# Mutating a minibinder against the ThsB TIR-like protein

The target is the bacterial Thoeris protein ThsB, a TIR-like domain-containing protein.

Target sequence: MVKHKTFISYHHENEQNEKDQIIEKFGGEDFIDTSVHEGDIDTSLPEESIMRKIRDDYLKDSTVTLVIIGEETAQRPFINSEIQASLWGSNPNGLLAVATDNLYDNIYIDGTCSGVGCDCKVRVPRNHIHYLPELIFKNREIGRNKDLEDTPCHYNDSQLYCSLTKFSTFMEDPDKFINEAFDKREDLNYEIAKKLSENTPKIQKNSLSSLTDSLFK

Starting binder sequence: RRATRDEVIYASWNMYKYLLYFQEDAHDLQRRAMRVIRRAYRADPSEVEGLRRQFLRIVREAKAR

Here is the predicted structure of the unmutated complex.
Amino acid sequence: MVKHKTFISYHHENEQNEKDQIIEKFGGEDFIDTSVHEGDIDTSLPEESIMRKIRDDYLKDSTVTLVIIGEETAQRPFINSEIQASLWGSNPNGLLAVATDNLYDNIYIDGTCSGVGCDCKVRVPRNHIHYLPELIFKNREIGRNKDLEDTPCHYNDSQLYCSLTKFSTFMEDPDKFINEAFDKREDLNYEIAKKLSENTPKIQKNSLSSLTDSLFK
Amino acid sequence: RRATRDEVIYASWNMYKYLLYFQEDAHDLQRRAMRVIRRAYRADPSEVEGLRRQFLRIVREAKAR
Repeated sequence: MVKHKTFISYHHENEQNEKDQIIEKFGGEDFIDTSVHEGDIDTSLPEESIMRKIRDDYLKDSTVTLVIIGEETAQRPFINSEIQASLWGSNPNGLLAVATDNLYDNIYIDGTCSGVGCDCKVRVPRNHIHYLPELIFKNREIGRNKDLEDTPCHYNDSQLYCSLTKFSTFMEDPDKFINEAFDKREDLNYEIAKKLSENTPKIQKNSLSSLTDSLFK
Repeated sequence: RRATRDEVIYASWNMYKYLLYFQEDAHDLQRRAMRVIRRAYRADPSEVEGLRRQFLRIVREAKAR
């Protein structure tokens, strides 16, 4: 088993327990769980400088970013910025998302898959859009096969830069998912959405005054 | 006034989310919106107006459903 240093992005109040379970089961040597906090980053810096600082000081030598997704994760500025920094530049981290079991079951329900013999779940579009952090959602959509009509309910995570699974499934064999995410870094055929929308909560200059960002001209 | 590349990307993602949320069976429109998104990420400034027009066509068709 090849070890891949993994950065964990998570909501400290809500998903601390899940992060602790990962560390306890697999040892902290392979994981970086130090997160960006309020005041850690000079938000007057240009975006590129903020991204480089997050990569250098927090992601460090990690090659995979694991995002633990709970109900409030998509609204956390520091998590969104950690994900963007993970994808920043010409050498992005592998990207893996793990949703809490209850949340996963709200996003994906039983339904009819068009694949022969497939029993995969169908996404609930409202919940898929609402609960996934922006760059997780985009990296699950932008890489889909252009033939959405042929497999409207089926996601093939091997074709997507960001895989997503439930926490309990991840905990059964985390190396499988981490290795898959690592391997995608070297395949130039993956399309990667790398930038957050202007209006998405994130670490930015004047994070308090984003009031006109949603206007189109 | 001309739209910027980032404005086309932003609008096209919102249209794509709208289609997923409200017109789940509109697979052709969803595919076309995603094509605009993918091309916009690679577009130089001369291509942006054409992509904006493709986006607006998708909007009109979505409204007509």

All structures and binding outcomes here are computed predictions, not measurements.

## W13Y

Per the model, binding after W13Y moves sharply downward relative to the starting design. In helix 1 of the binder, W13 lies against the target's F137, K138, E141 and I142. With tyrosine there, the binder cannot be placed reliably. Both side chains are aromatic, but the smaller ring probably cannot cover the surface that the indole spans.

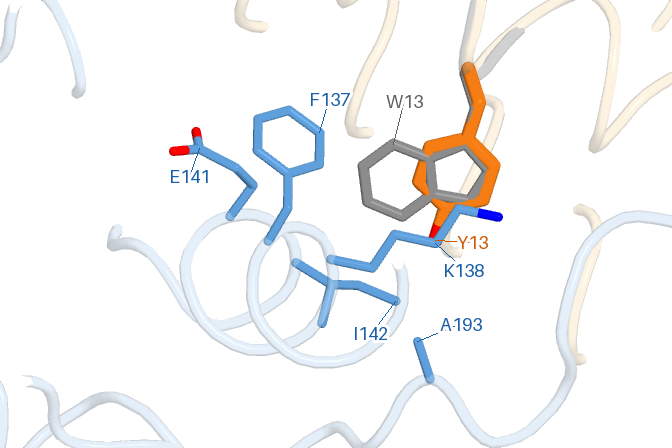
W13Y laid onto the starting pose, with the old side chain gray, the new one orange, and target residues F137, K138, E141 and I142 blue. Each close-up shows one of several predicted models, with close polar atoms joined by dashes; the description keeps to bonds found in a majority of the models.

## M34H

M34H in the binder is expected to lower affinity for the target greatly. M34, in helix 2, meets the target's E141 and I142, sharing that patch with binder W13. The mutant has no dependable docked structure. A flexible, nonpolar methionine can mould itself around an isoleucine, which a rigid, more polar imidazole may be unable to do.

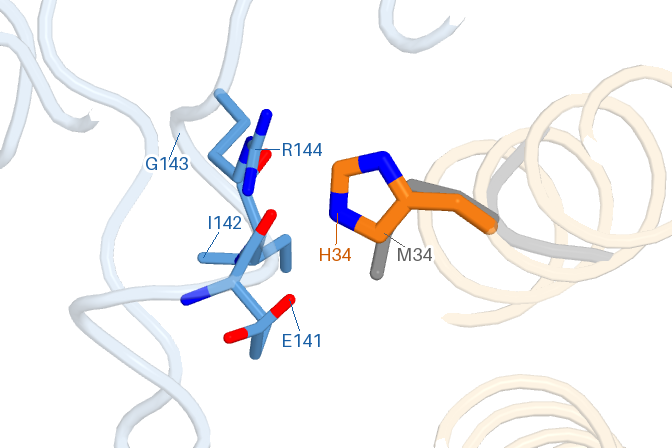
M34H overlaid on the starting pose, beside target residues E141, I142, G143 and R144.

## R38E

With R38E, the binder may well bind the target far less avidly. From helix 2, R38 hydrogen-bonds to the target backbone at I142 and R144, leans on I142, and forms a salt bridge with E191. The mutant's position is uncertain. Glutamate cannot donate hydrogen bonds to backbone carbonyls and would face a like charge, either of which could explain the loss. The starting design remains the current lead.

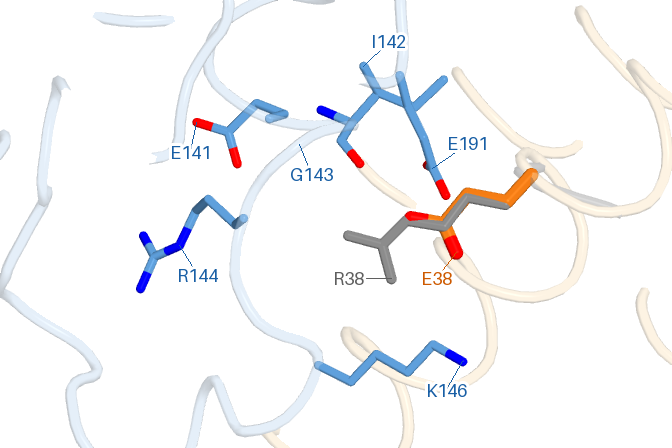
R38E overlaid on the starting pose, with target residues including I142, R144, K146 and E191.

## M15L/Y21E

Against the current lead, M15L/Y21E is predicted to make a far better binder. Both positions are in helix 1. M15 has no consistent partner, whereas L15 rests against the target's L211. Y21 lies along the target's R126 and I129, whereas E21 hydrogen-bonds to the target's H130.

The binder also shifts. Its A11 now meets target L215, and its Y18 gains contact with target I203 and a hydrogen bond to the backbone of target K205. The benefit plausibly comes from this wider nonpolar contact together with the new polar bonds, though neither mutation can be credited alone. This mutant becomes the current lead.

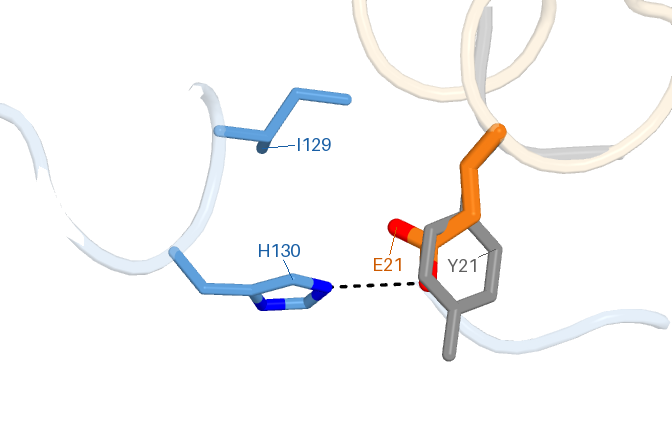
Y21E near target residues I129 and H130, with the old binder laid onto the new pose.

## L15F/F55E

Modelled binding after L15F/F55E moves downward relative to the current lead. Binder L15 touches target L211, and binder F55, in helix 3, covers target L211, T212 and L215. Neither replacement keeps a stable contact. The pose changes, bringing binder E21 and E24 against target R126 and P125, while binder A11 leaves target L215 and binder Y18 loses its I203 contact and backbone hydrogen bond on the target.

A carboxylate is a poor match for leucines, and phenylalanine may be too bulky at position 15, but the effects cannot be separated here. Both mutations are dropped.

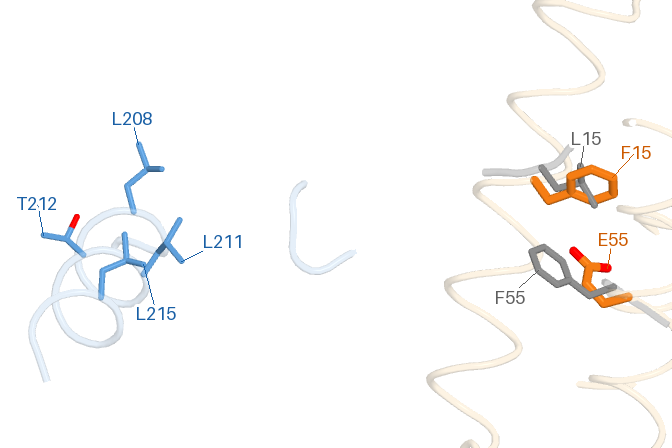
L15F/F55E with target residues L208, L211, T212 and L215.

## K17V

K17V is expected to weaken affinity for the target severely. In helix 1 of the current lead, K17 runs alongside the target's F137, and with valine no convincing complex emerges. Lysine's long hydrocarbon stem can lie against an aromatic ring. Valine probably lacks that reach, and its β-branching is also less favorable in a helix.

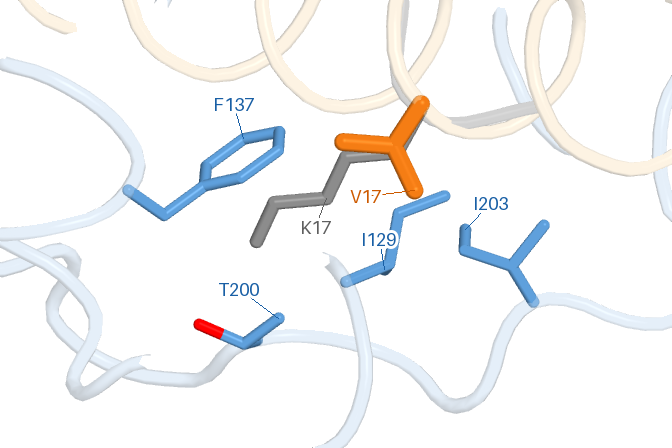
K17V overlaid on the current lead's pose, with target residues I129, F137, T200 and I203.

## Y18R

With Y18R, the binder is predicted to hold the target much less avidly. Y18, in helix 1, nestles among the target's I203, K205 and L208 and hydrogen-bonds to the K205 backbone. The mutant yields no trustworthy binding arrangement. Arginine is long and can donate hydrogen bonds, but it likely substitutes poorly for a ring between aliphatic side chains, and it brings positive charge near a lysine.

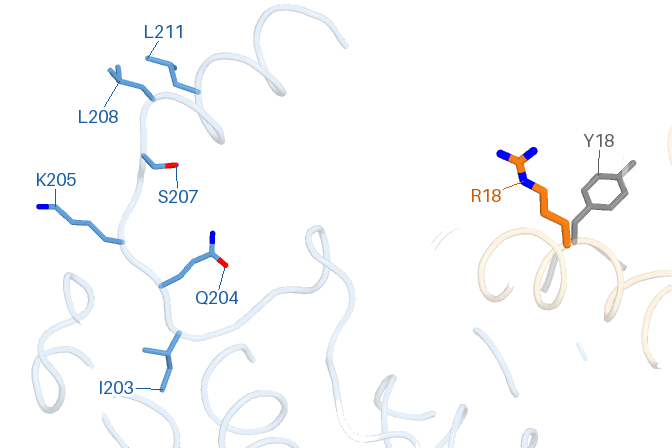
Y18R among target residues including I203, K205 and L208.

## Y18S

Compared with the current lead, Y18S is predicted to give a poorer binder. Serine keeps none of the tyrosine's contacts with target I203, K205 and L208. The binder moves, so that its E21 loses the hydrogen bond to target H130 and its F22 parts from target I203 and Q204.

A hydroxyl alone appears insufficient without the ring that positions it and fills the site. The penalty is milder than with arginine, perhaps because a small neutral residue is easier to accommodate. Y18 stays.

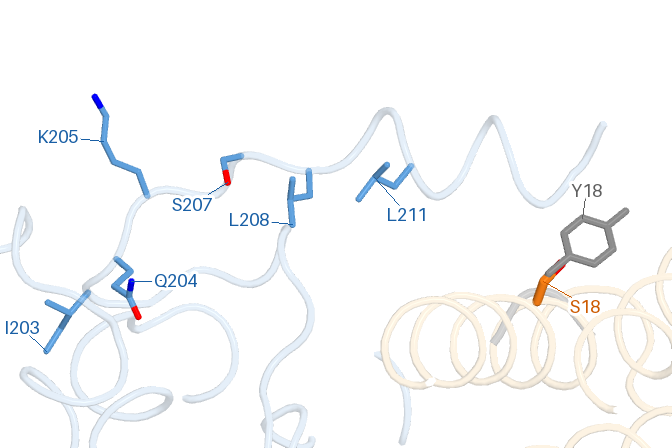
Y18S with target residues including I203, Q204, K205 and L208.

## Y10D

Per the model, binding after Y10D moves upward relative to the current lead. Y10, in helix 1, simply rests on the target's S197. D10 keeps that contact and adds hydrogen bonds to target S197 and the backbone of target E198. Elsewhere, binder R38 loses touch with target K146.

A short carboxylate seems well suited to this loop, where a serine hydroxyl and a backbone amide can act as donors. Y10D joins M15L/Y21E in the current lead.

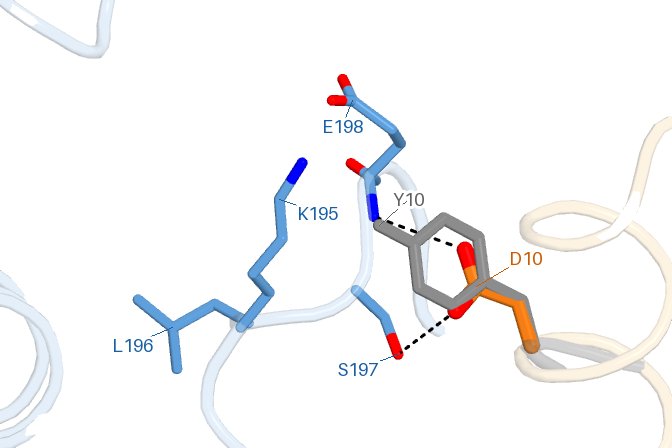
Y10D beside target residues K195, L196, S197 and E198.

## N14S

N14S in the binder is expected to leave affinity essentially intact. N14, in helix 1, sits against the target's P201, while serine only grazes target P201, I203 and L211. The asparagine makes no evident hydrogen bond across the interface, which may be why shortening it costs so little. The current lead keeps N14.

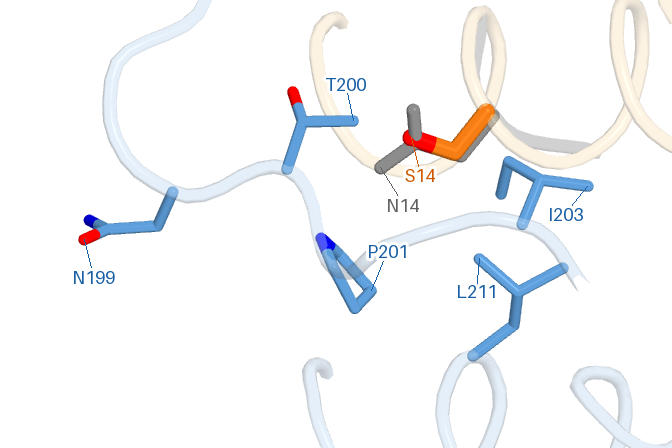
N14S with target residues including P201, I203 and L211.

## H27I

With H27I, the binder may well bind the target much as before. At this helix 2 position, histidine and isoleucine both lie against the target's P152, suggesting that either offers adequate surface for the proline. Binder R31 gains hydrogen bonds to the target backbone at E149 and D150, along with contact with D150. The contacts do not explain why these additions bring no predicted benefit. H27 is retained.

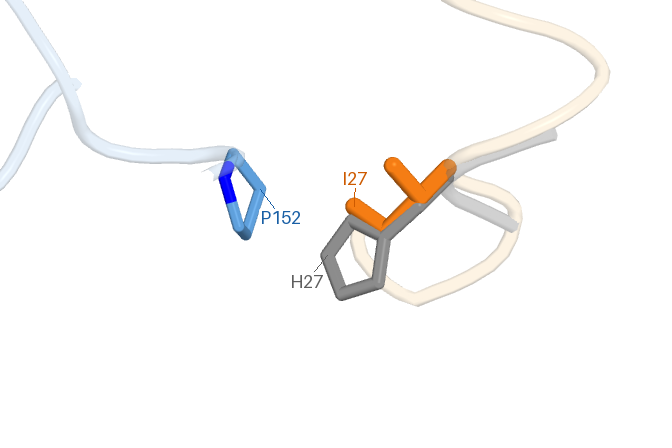
H27I next to target residue P152.

## Y18S/L20H

Against the current lead, Y18S/L20H is predicted to leave a far poorer binder. In helix 1, Y18 engages target I203, K205 and L208, while L20 fits against target I129 and F137. The double mutant cannot be docked with any certainty.

Y18S alone caused a smaller decline in the previous lead, so a polar histidine facing nonpolar residues probably adds to the damage. However, the backgrounds differ and L20H is not tested alone. Neither mutation is kept.

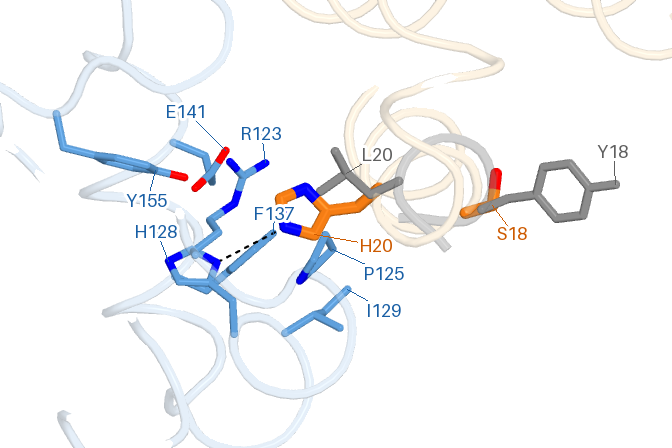
Y18S/L20H, with target residues including H128, I129, F137 and E141.

## R31M

Computed binding after R31M moves neither appreciably up nor down. In helix 2 of the current lead, R31 touches the target's E149, while methionine turns instead to target R144 and N145. Binder Q30 gains a hydrogen bond to target R144, and binder R35 loses its salt bridge with target E149. These changes may roughly cancel, and R31 stays.

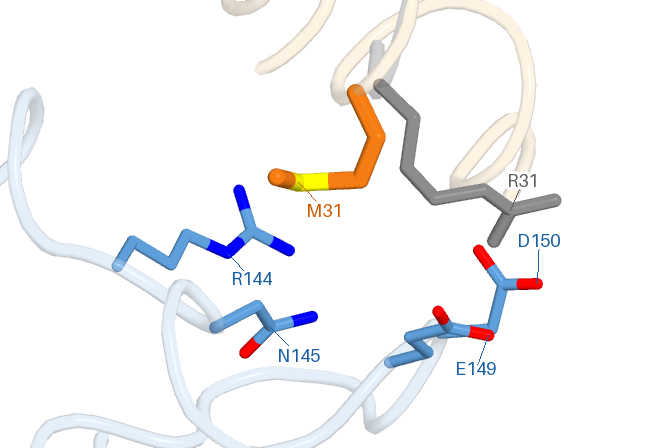
R31M with target residues R144, N145, E149 and D150.

## L56V

L56V is expected to leave affinity for the target about where it is. L56, in binder helix 3, reaches the target's T212, but the shorter valine has no lasting contact. That interaction appears dispensable, perhaps because binder F55 and V59 also meet the same threonine in the current lead. The mutation is not carried forward.

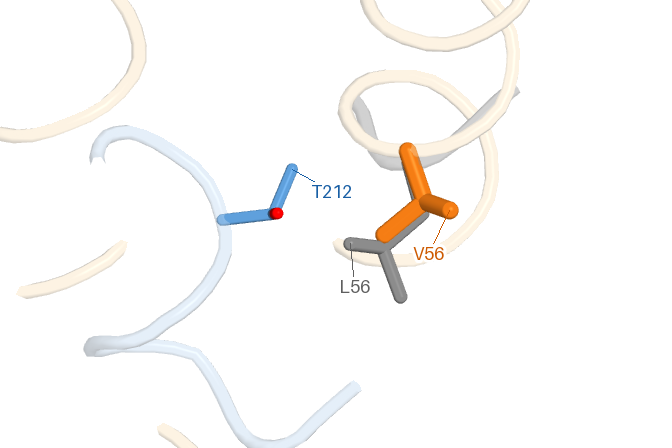
L56V beside target residue T212.

## L15V/Y18V

With L15V/Y18V, the modelled binder grips the target far less avidly. In helix 1, position 15 loses its contact with target L211, and position 18 loses target I203, K205 and L208, including the backbone hydrogen bond. The binder repositions, its R42 meeting target E191 while its D10 comes away from target S197 and E198.

Valine is nonpolar, but it probably lacks the length these sites need, and it may also strain the helix. Each mutation's share of the loss is unknown, and both are discarded.

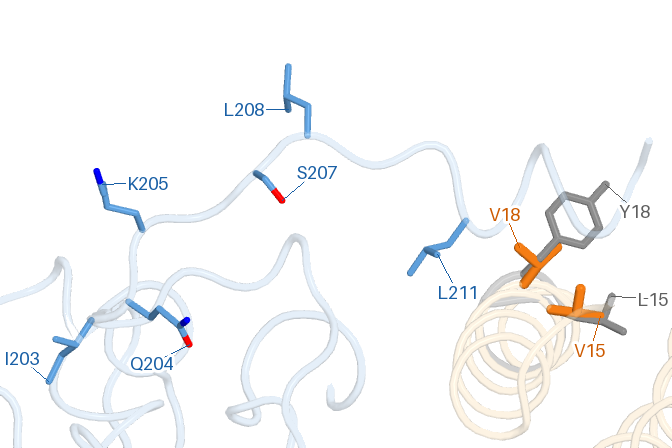
L15V/Y18V with target residues including I203, K205, L208 and L211.

## D6E/E7D

Relative to the current lead, D6E/E7D is predicted to leave binding practically unchanged. Early in binder helix 1, D6 only brushes the target's K195, and E6 has no regular partner. Binder E7 and D7 both skim target L215. Exchanges that preserve charge at the rim of the interface presumably disturb little, and the current lead stands.

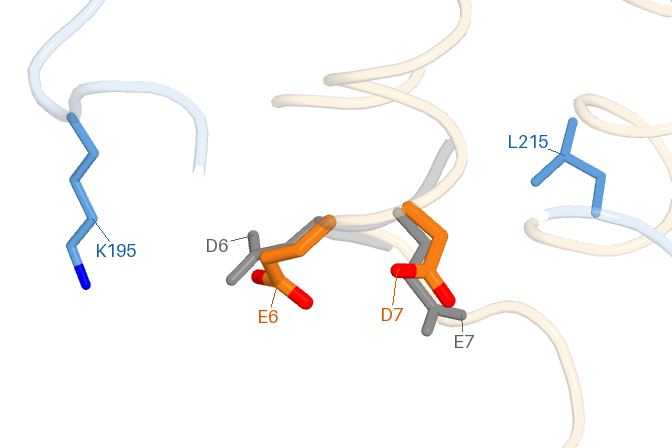
D6E/E7D with target residues K195 and L215.

## The final design: Y10D/M15L/Y21E

The best design in the series carries Y10D/M15L/Y21E. Its interface is confidently modelled, and it is predicted to bind far better than the starting design.

Final binder sequence: RRATRDEVIDASWNLYKYLLEFQEDAHDLQRRAMRVIRRAYRADPSEVEGLRRQFLRIVREAKAR

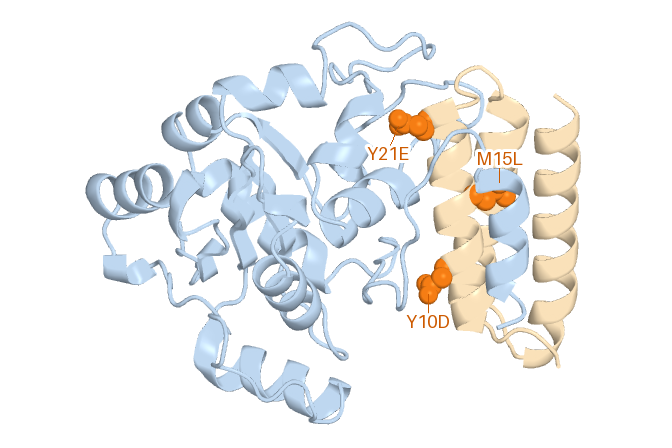
The whole final complex, with the target pale blue, the binder pale orange, and the side chains changed by Y10D/M15L/Y21E as orange spheres.

## What this target wants from a binder

Around the target's I129, F137, E141 and I142, the predictions favor large or long side chains with ample nonpolar surface: binder W13, K17 and M34, and probably L20. Beside them, they favor a positively charged hydrogen-bond donor, binder R38, facing the target backbone at I142 and R144.

Along the target's I203, L208, L211 and L215, the predictions favor tyrosine at binder position 18, which supplies both a ring and a hydrogen bond to the backbone. Nonpolar L15 and F55 on the binder also appear to suit this stretch, though their evidence comes from double mutants.

Acidic residues are favored where the target offers hydrogen-bond partners: binder D10 at target S197 and E198, and possibly binder E21 at target H130. Binder positions 6, 7, 14, 27, 31 and 56 tolerate the substitutions tried, with no clear predicted gain.

The predictions argue against shrinking binder W13, K17 or Y18, reversing the charge of R38, or putting charged or polar groups against the target's nonpolar patches.